# Fitting a helical minibinder to a RimI-like acetylase

A tryptophan on one of the target's helices was the most distinctive residue of the site, a large aromatic ring on a surface that also held arginines, glutamates and a loop with consecutive glycines. The target was the ribosomal protein S18 acetylase RimI-like enzyme from Micrococcales, and the binder was a 65-residue helical miniprotein.

Target sequence: MNTVTIRSLRVEEWRTYRAVRLAALADAPDAFGGTYDAALAYPEQLWRDWCGQPSWFAFAGDEPVGMVRIARADDRDLPELISMWVAPAARGTSVAADLIGCVLTWARAGGDHGVRLHVIESNLRARALYRRMGFVENEIREQLPNGRVELEAEMIFDR

Starting binder sequence: MRRELRYYARKVQRLAKKLEKLERKFRNGRMSSSIREQYEEAAGEFKYYYDEFSEAREELEELAA

A model of the two together, with the target as the first chain:
């Protein structure tokens, strides 16, 4: 694997954002709330708007190999780690941990006291990684959309 | 213009219903990451088409004046 760098995208790089999101939806359609067909049809301005929100992309050389972003319902809630994806070629490397680290650093710098995420209960590998990064599971479970029977476990990084 | 206005109005109405449905599922602020992703994408889409609808309507009203 080439040297990996992690950075946010500028608004002018909206095509890269779109390409990575479409790749994620094609790779793991059941892992995300969005769909490939909906994303394919989004106008340019939406991708530009999303570049302006907190997000990080991993690059192996010039090739994007992962992403993560932050959502927040309002200022009172913890920021939520969402849209986490690592390309198959970059799995088993430090890319996932490095992307999570960017989120935690961002939250700390912004004065947030924690970060929330949800992860499918059967995804033992991701749960182990989040635990190693300092996230702690609680008892809260959330149903997946569209009648899927699996639950998502809530995990909190609390400082 | 008129066809575009009808298209935008339909998009806005459909997205408003989708957002209302998603909000009702998670009263008191609990929302899975998958549902939050759906909500945020629909909200962005709603804003985009609402702005387009509003702009097109204003232009039509100016021409009718």
């Amino acid at each position: 694997m080439n040297t990996v760098t992690i950075r946010s995208l500028r608004v002018e790089e909206w095509r890269t954002y779109r390409a990575v999101r479409l790749a994620a939806l094609a790779d793991a359609p059941d892992a995300f709330g969005g769909t490939y067909d909906a994303a394919l049809a989004y106008p340019e301005q939406l991708w530009r708007d999303w570049c302006g929100q907190p997000s990080w992309f991993a690059f192996a050389g010039d090739e994007p190999v992962g992403m993560v972003r932050i959502a927040r319902a309002d200022d009172r809630d913890l920021p939520e780690l969402i849209s986490m994806w690592v390309a198959p070629a970059a799995r088993g490397t430090s890319v996932a941990a490095d992307l999570i680290g960017c989120v935690l650093t961002w939250a700390r710098a912004g004065g947030d006291h924690g970060v929330r995420l949800h992860v499918i209960e059967s995804n033992l590998r991701a749960r182990a990684l989040y635990r190693r990064m300092g996230f702690v599971e609680n008892e809260i479970r959330e149903q997946l959309p569209n009648g899927r029977v699996e639950l998502e476990a809530e995990m909190i990084f609390d400082r | 213009m008129r066809r575009e206005l009808r298209y935008y109005a339909r998009k806005v109405q459909r997205l408003a219903k989708k957002l209302e449905k998603l909000e009702r599922k998670f009263r008191n602020g609990r929302m899975s990451s998958s549902i939050r992703e759906q909500y945020e994408e629909a909200a962005g889409e709603f804003k985009y088409y609402y702005d387009e609808f509003s702009e097109a309507r204003e232009e039509l009203e100016e021409l009718a004046a």

Every structure and every effect on binding described here was computed, not measured. Each variant was made from the working design, meaning the best one up to that point, and compared with it. Edits always refer to the binder.

## The binder's second helix and the target's tryptophan

Y48W, in the binder's second helix, ranked lower than the starting design. Neither sequence could be placed on the target with confidence, so no contacts were available to explain why the larger indole fared worse than the tyrosine ring. The starting sequence remained the working design.

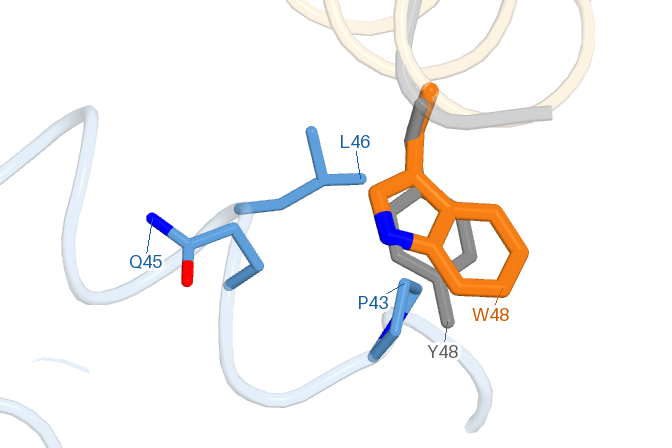
Y48W is shown with the old side chain in gray, the new one in orange, and target residues P43, Q45 and L46 in blue. Only one of the repeated predictions is pictured each time, with dashes for its possible hydrogen bonds; the text goes by what most predictions agree on, which may be fewer bonds.

F26I+S34V ranked higher and became the working design. The binder now had a defined position on the target. Its V34, near the start of the second helix, rested against G33 and P145 in the target's loops, while its I26, in the first helix, made no consistent contact. Replacing a polar serine with valine plausibly suited a surface of glycine backbone and proline ring. However, I26 could have acted through the binder's own fold, and neither edit was tested alone.

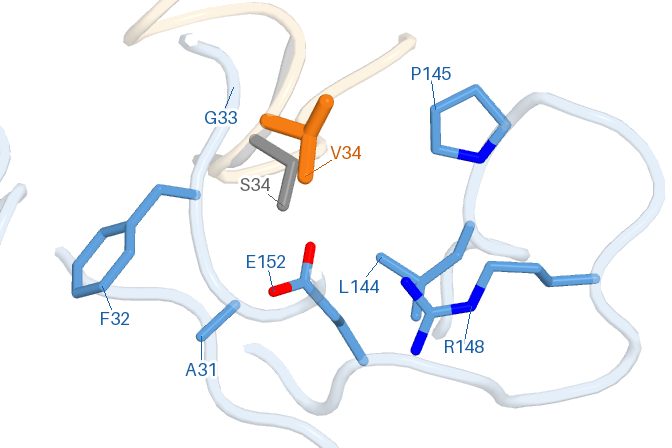
S34V is shown with target residues A31, F32, G33, L144, P145, R148 and E152.

E40F, further along the second helix, was predicted to strengthen binding. The glutamate had touched only target A71, whereas the phenylalanine lay among target W50, Q53, R69, A71 and I82. This pocket offered an indole, aliphatic side chains and the flat face of an arginine, probably better company for a ring than for a partly buried carboxylate. Elsewhere, binder E41 gained a salt bridge to target R69, and binder Y48 lost contact with target L46. The edit was carried forward.

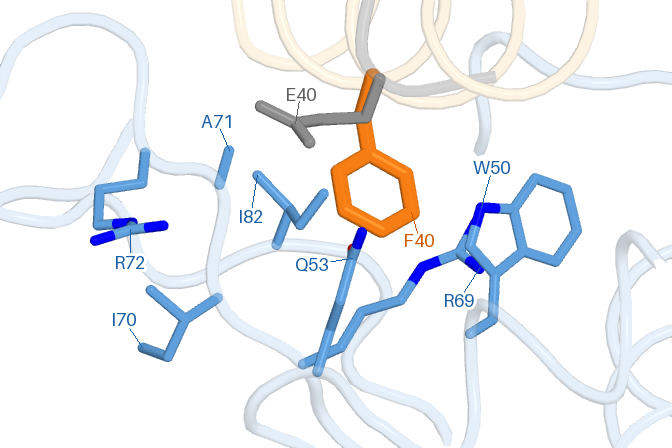
E40F appears among target residues W50, Q53, R69, I70, A71, R72 and I82.

## The binder's loop and the polar face of its helix

R30T, in the loop before the binder's second helix, left the ranking about the same. The arginine had only grazed target E142 and Q143. Threonine settled against E142, and binder S32 gained a hydrogen bond to target E152, but these additions brought no clear advantage. The working design kept R30.

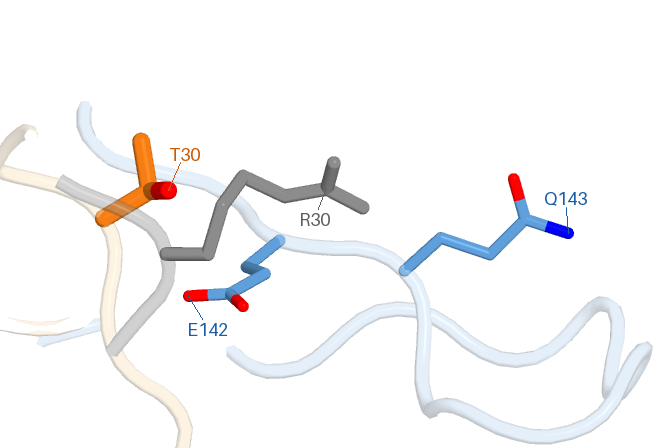
R30T is drawn beside target residues E142 and Q143.

F40M+E41R ranked far lower. In the working design, binder F40 filled the tryptophan pocket, while binder E41 formed salt bridges with target R21 and R69, hydrogen-bonded to target Y42 and leaned on target W50. The variant had no reliable placement. It traded a rigid ring for a flexible chain and put a positive charge where the target presented arginines. Either change could have been costly, and this variant did not separate them. Both were discarded.

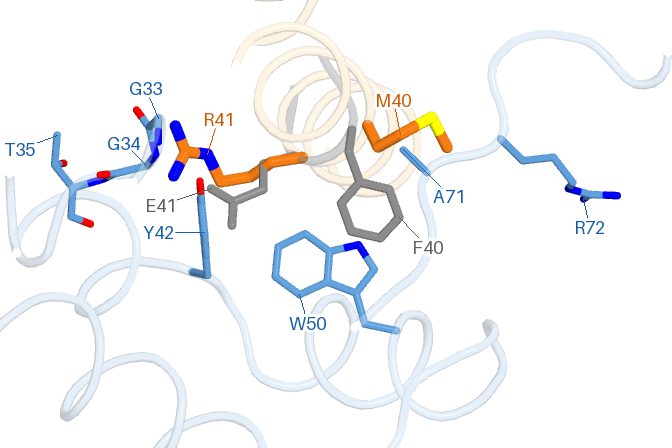
F40M+E41R is laid onto the earlier design's pose, with target residues G33, G34, T35, Y42, W50, A71 and R72.

E45D, also in the second helix, was predicted to weaken binding greatly. Binder E45 had lain against target Y42, and with aspartate the complex could no longer be modelled confidently. The charge was unchanged, so shorter reach or aspartate's poorer fit to a helix may have mattered. The modest original contact did not by itself explain so large a drop, and E45 stayed.

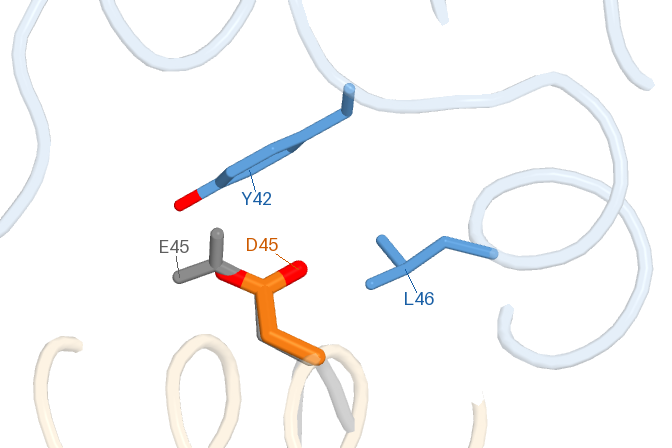
E45D is shown near target residues Y42 and L46.

With Q38L, the design ranked far lower. Binder Q38 had reached from the second helix to target G33, resting on it and hydrogen-bonding to its backbone, but the leucine variant found no dependable position. Glycine leaves its backbone unusually accessible, and a leucine side chain cannot hydrogen-bond to it, which may account for the loss. The glutamine was retained.

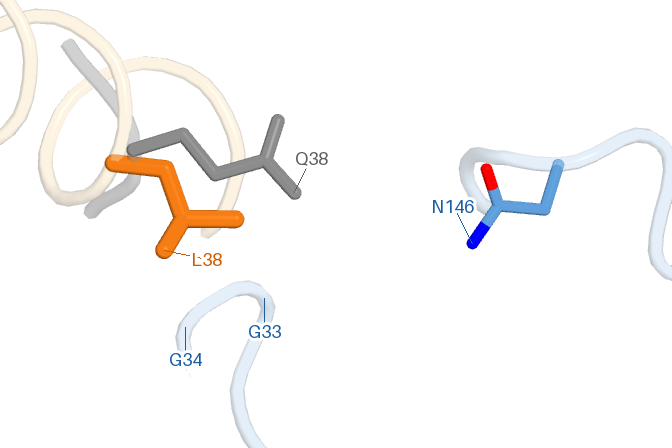
Q38L appears with target residues G33, G34 and N146.

Back in the binder's loop, R30N made no appreciable difference to predicted binding. Asparagine brushed target E142 and Q143 as lightly as arginine had, suggesting that the positive charge contributed little despite the nearby glutamate. The edit was not kept.

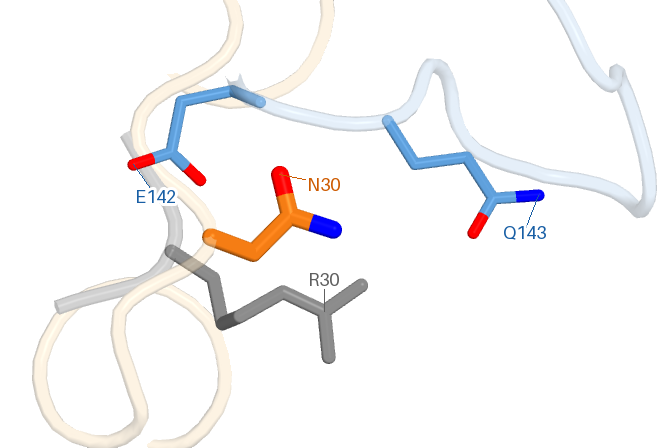
R30N is shown alongside target residues E142 and Q143.

A large weakening of binding was predicted for E37L, in the second helix. Binder E37 had formed a salt bridge with target R21, hydrogen-bonded to target S83 and the backbone of target G33 and G34, and lain against target F32 and G33. With leucine, the binder's placement became uncertain. A carboxylate can pair with an arginine while accepting hydrogen bonds from other groups, and a hydrocarbon side chain would presumably have left this polar niche unsatisfied. E37 was kept.

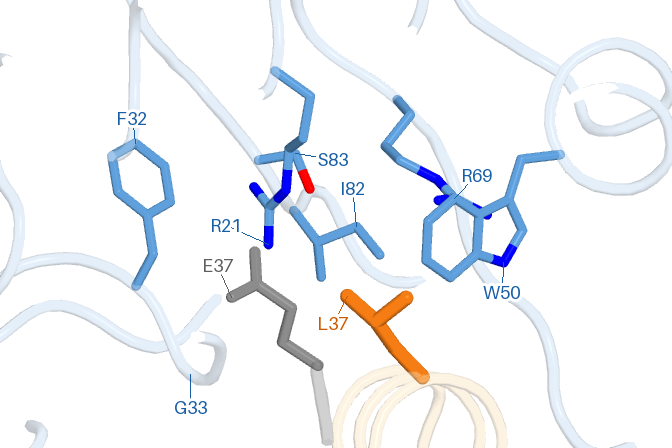
E37L is drawn among target residues R21, F32, G33, W50, R69, I82 and S83.

## The target's strand at E142 and Q143

R30Y ranked higher and entered the working design. Where the arginine had merely skimmed the target's strand, the tyrosine lay against E142 and Q143 and hydrogen-bonded to the backbone of Q143. Binder S32 also gained a hydrogen bond to target E152. That bond had appeared with R30T without benefit, so the fuller engagement of Q143, which neither threonine nor asparagine achieved, was the likelier reason for the gain.

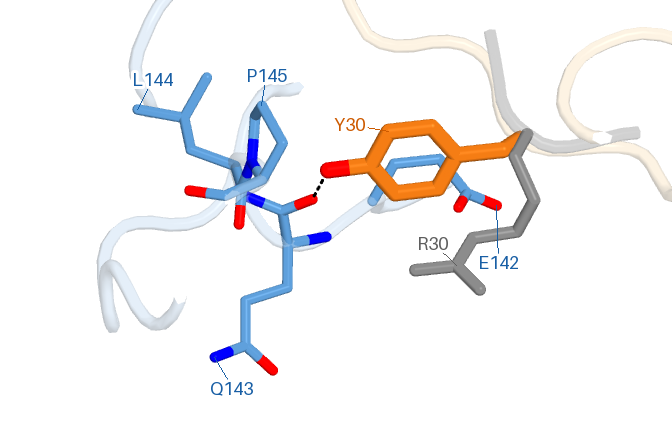
R30Y is shown with target residues E142, Q143, L144 and P145.

M31G, at the next loop position, was predicted to strengthen binding. The methionine had rested on target R116 and H118, with a hydrogen bond from its backbone to H118. The glycine backbone bonded to target E142 instead.

The neighbouring contacts shifted too. Binder G29 gained a backbone-to-backbone hydrogen bond with target Q143. Binder Y30 left target E142 and exchanged its bond to the Q143 backbone for one to the side chain, and binder S32 met target L144 while losing its hydrogen bond to target E152. Glycine allows backbone angles that other residues disfavor, so it may have let the loop follow the strand more closely. The edit was carried forward.

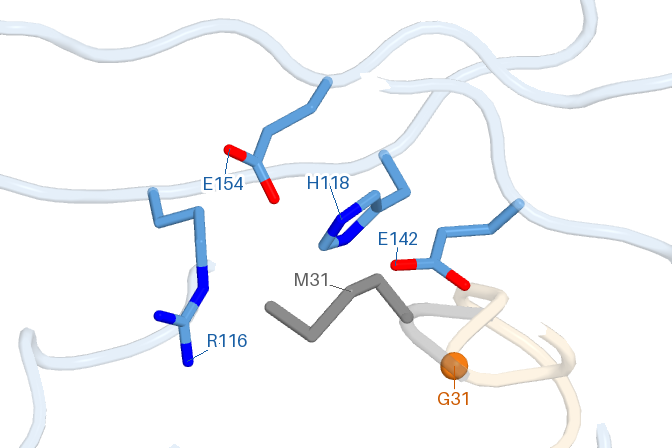
M31G appears with target residues R116, H118, E142 and E154.

## The target's arginines and flanking loops

E41L ranked lower. Leucine kept the contact with target W50 but gave up the glutamate's salt bridges to target R21 and R69, along with its hydrogen bond and packing with target Y42. Binder V34 lost touch with target G33 and L144, and binder E37 lost its bond to the backbone of target G34 while settling against target G33 and S83. Nonpolar contact with the tryptophan apparently could not replace the charge pairing, and the edit was dropped.

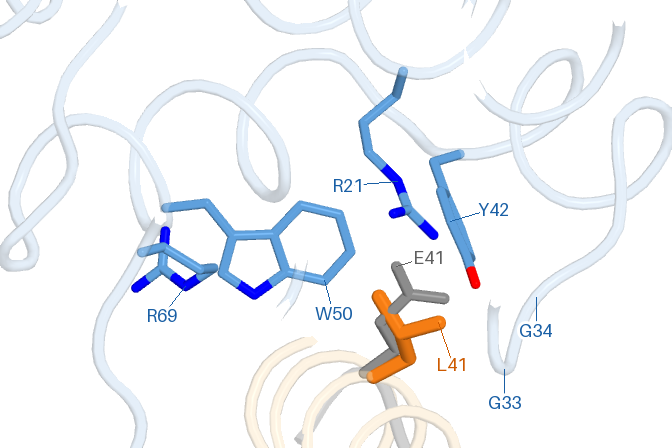
E41L is shown among target residues R21, G33, G34, Y42, W50 and R69.

Predicted binding was essentially unchanged by V34I. Binder V34 already touched target F32, G33, L144 and P145. Isoleucine kept these and added target A31, and binder E37 gained contact with target G33. The patch seemed to tolerate an extra carbon without rewarding it, so valine stayed in the working design.

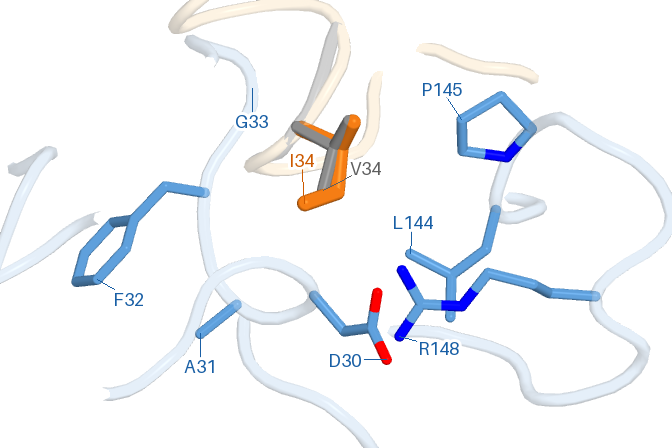
V34I is drawn with target residues D30, A31, F32, G33, L144, P145 and R148.

E41H was predicted to weaken binding. Like leucine, histidine retained only target W50 among the glutamate's partners. Binder E37 gained contact with target I82 and S83, including a bond to the S83 backbone, but lost its bond to target G34, and binder V34 parted from target G33. Although polar and aromatic, histidine offered no negative charge to the target's arginines, which was probably the shortcoming. It was not adopted.

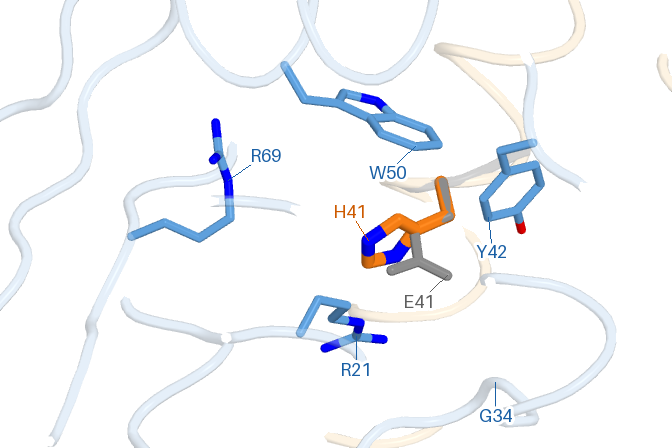
E41H appears beside target residues R21, G34, Y42, W50 and R69.

S33F, at the start of the binder's second helix, ranked lower. The serine had hydrogen-bonded to target E152 through both backbone and side chain. Phenylalanine kept the backbone bond and spread across target A31, F32, H118, I120 and L144, while binder E37 gained contact with target G33. However, binder G29 and Y30 lost their hydrogen bonds to target Q143, and binder S32 left target L144. The bulky ring may have won its new contacts by displacing the loop. S33 was retained.

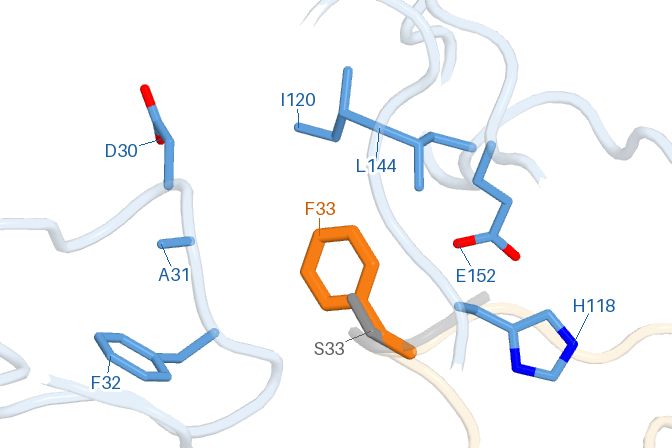
S33F is shown with target residues D30, A31, F32, H118, I120, L144 and E152.

The variant carrying E41Q ranked far lower and was set aside. Glutamine hydrogen-bonded to target R21 and the backbone of target G33, but the salt bridges and the contacts with target Y42 and W50 were gone. Binder E37 gained the same contacts with target I82 and S83 as with histidine, and binder G29 and Y30 lost their hold on target Q143. Since glutamine is nearly the same shape as glutamate, the result pointed to charge, in line with leucine and histidine. The loosened loop may explain why this drop was larger.

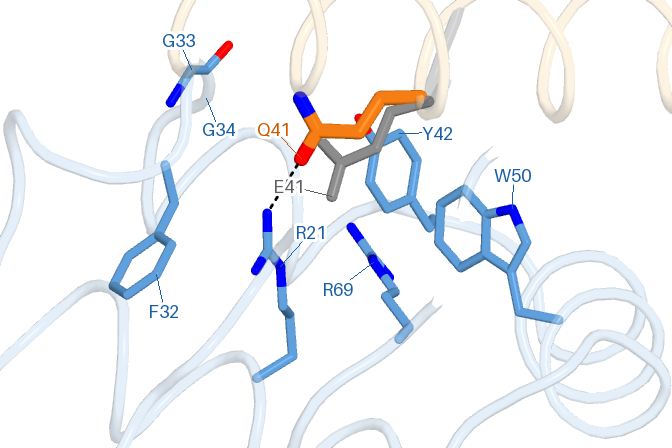
E41Q is drawn among target residues R21, F32, G33, G34, Y42, W50 and R69.

## The whole interface

The best design overall carried F26I+R30Y+M31G+S34V+E40F. It ranked far higher than the starting design, and its interface was predicted with confidence.

Final binder sequence: MRRELRYYARKVQRLAKKLEKLERKIRNGYGSSVIREQYFEAAGEFKYYYDEFSEAREELEELAA

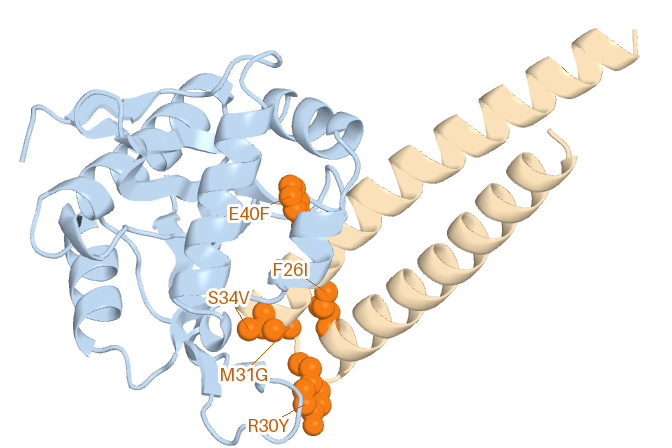
The final complex is shown with the target in pale blue, the binder in pale orange, and the side chains that differ from the start as orange spheres.

For this target, the predictions favored a helix presenting an aromatic anchor beside acidic side chains. Binder F40 filled the pocket formed by target W50, Q53, R69, A71 and I82. Binder E37 paired with target R21, and binder E41 with both R21 and R69. Binder E37 and Q38 also supplied hydrogen bonds to the backbone of the target's glycine loop. Valine and isoleucine served about equally at binder position 34, and glutamate was preferred to aspartate at position 45. Binder R36 formed a salt bridge with target E80 and binder I35 touched target P145, but neither position was varied.

In and beside the binder's loop, the predictions favored tyrosine at 30, glycine at 31 and a small hydrogen-bonding serine at 33, which together met target E142, Q143 and E152. They disfavored removing the negative charge at binder position 41, placing leucine at 37 or 38, and putting a bulky ring at 33. Added nonpolar bulk was predicted to help in the tryptophan pocket, but not where it cost the salt bridges and hydrogen bonds around it.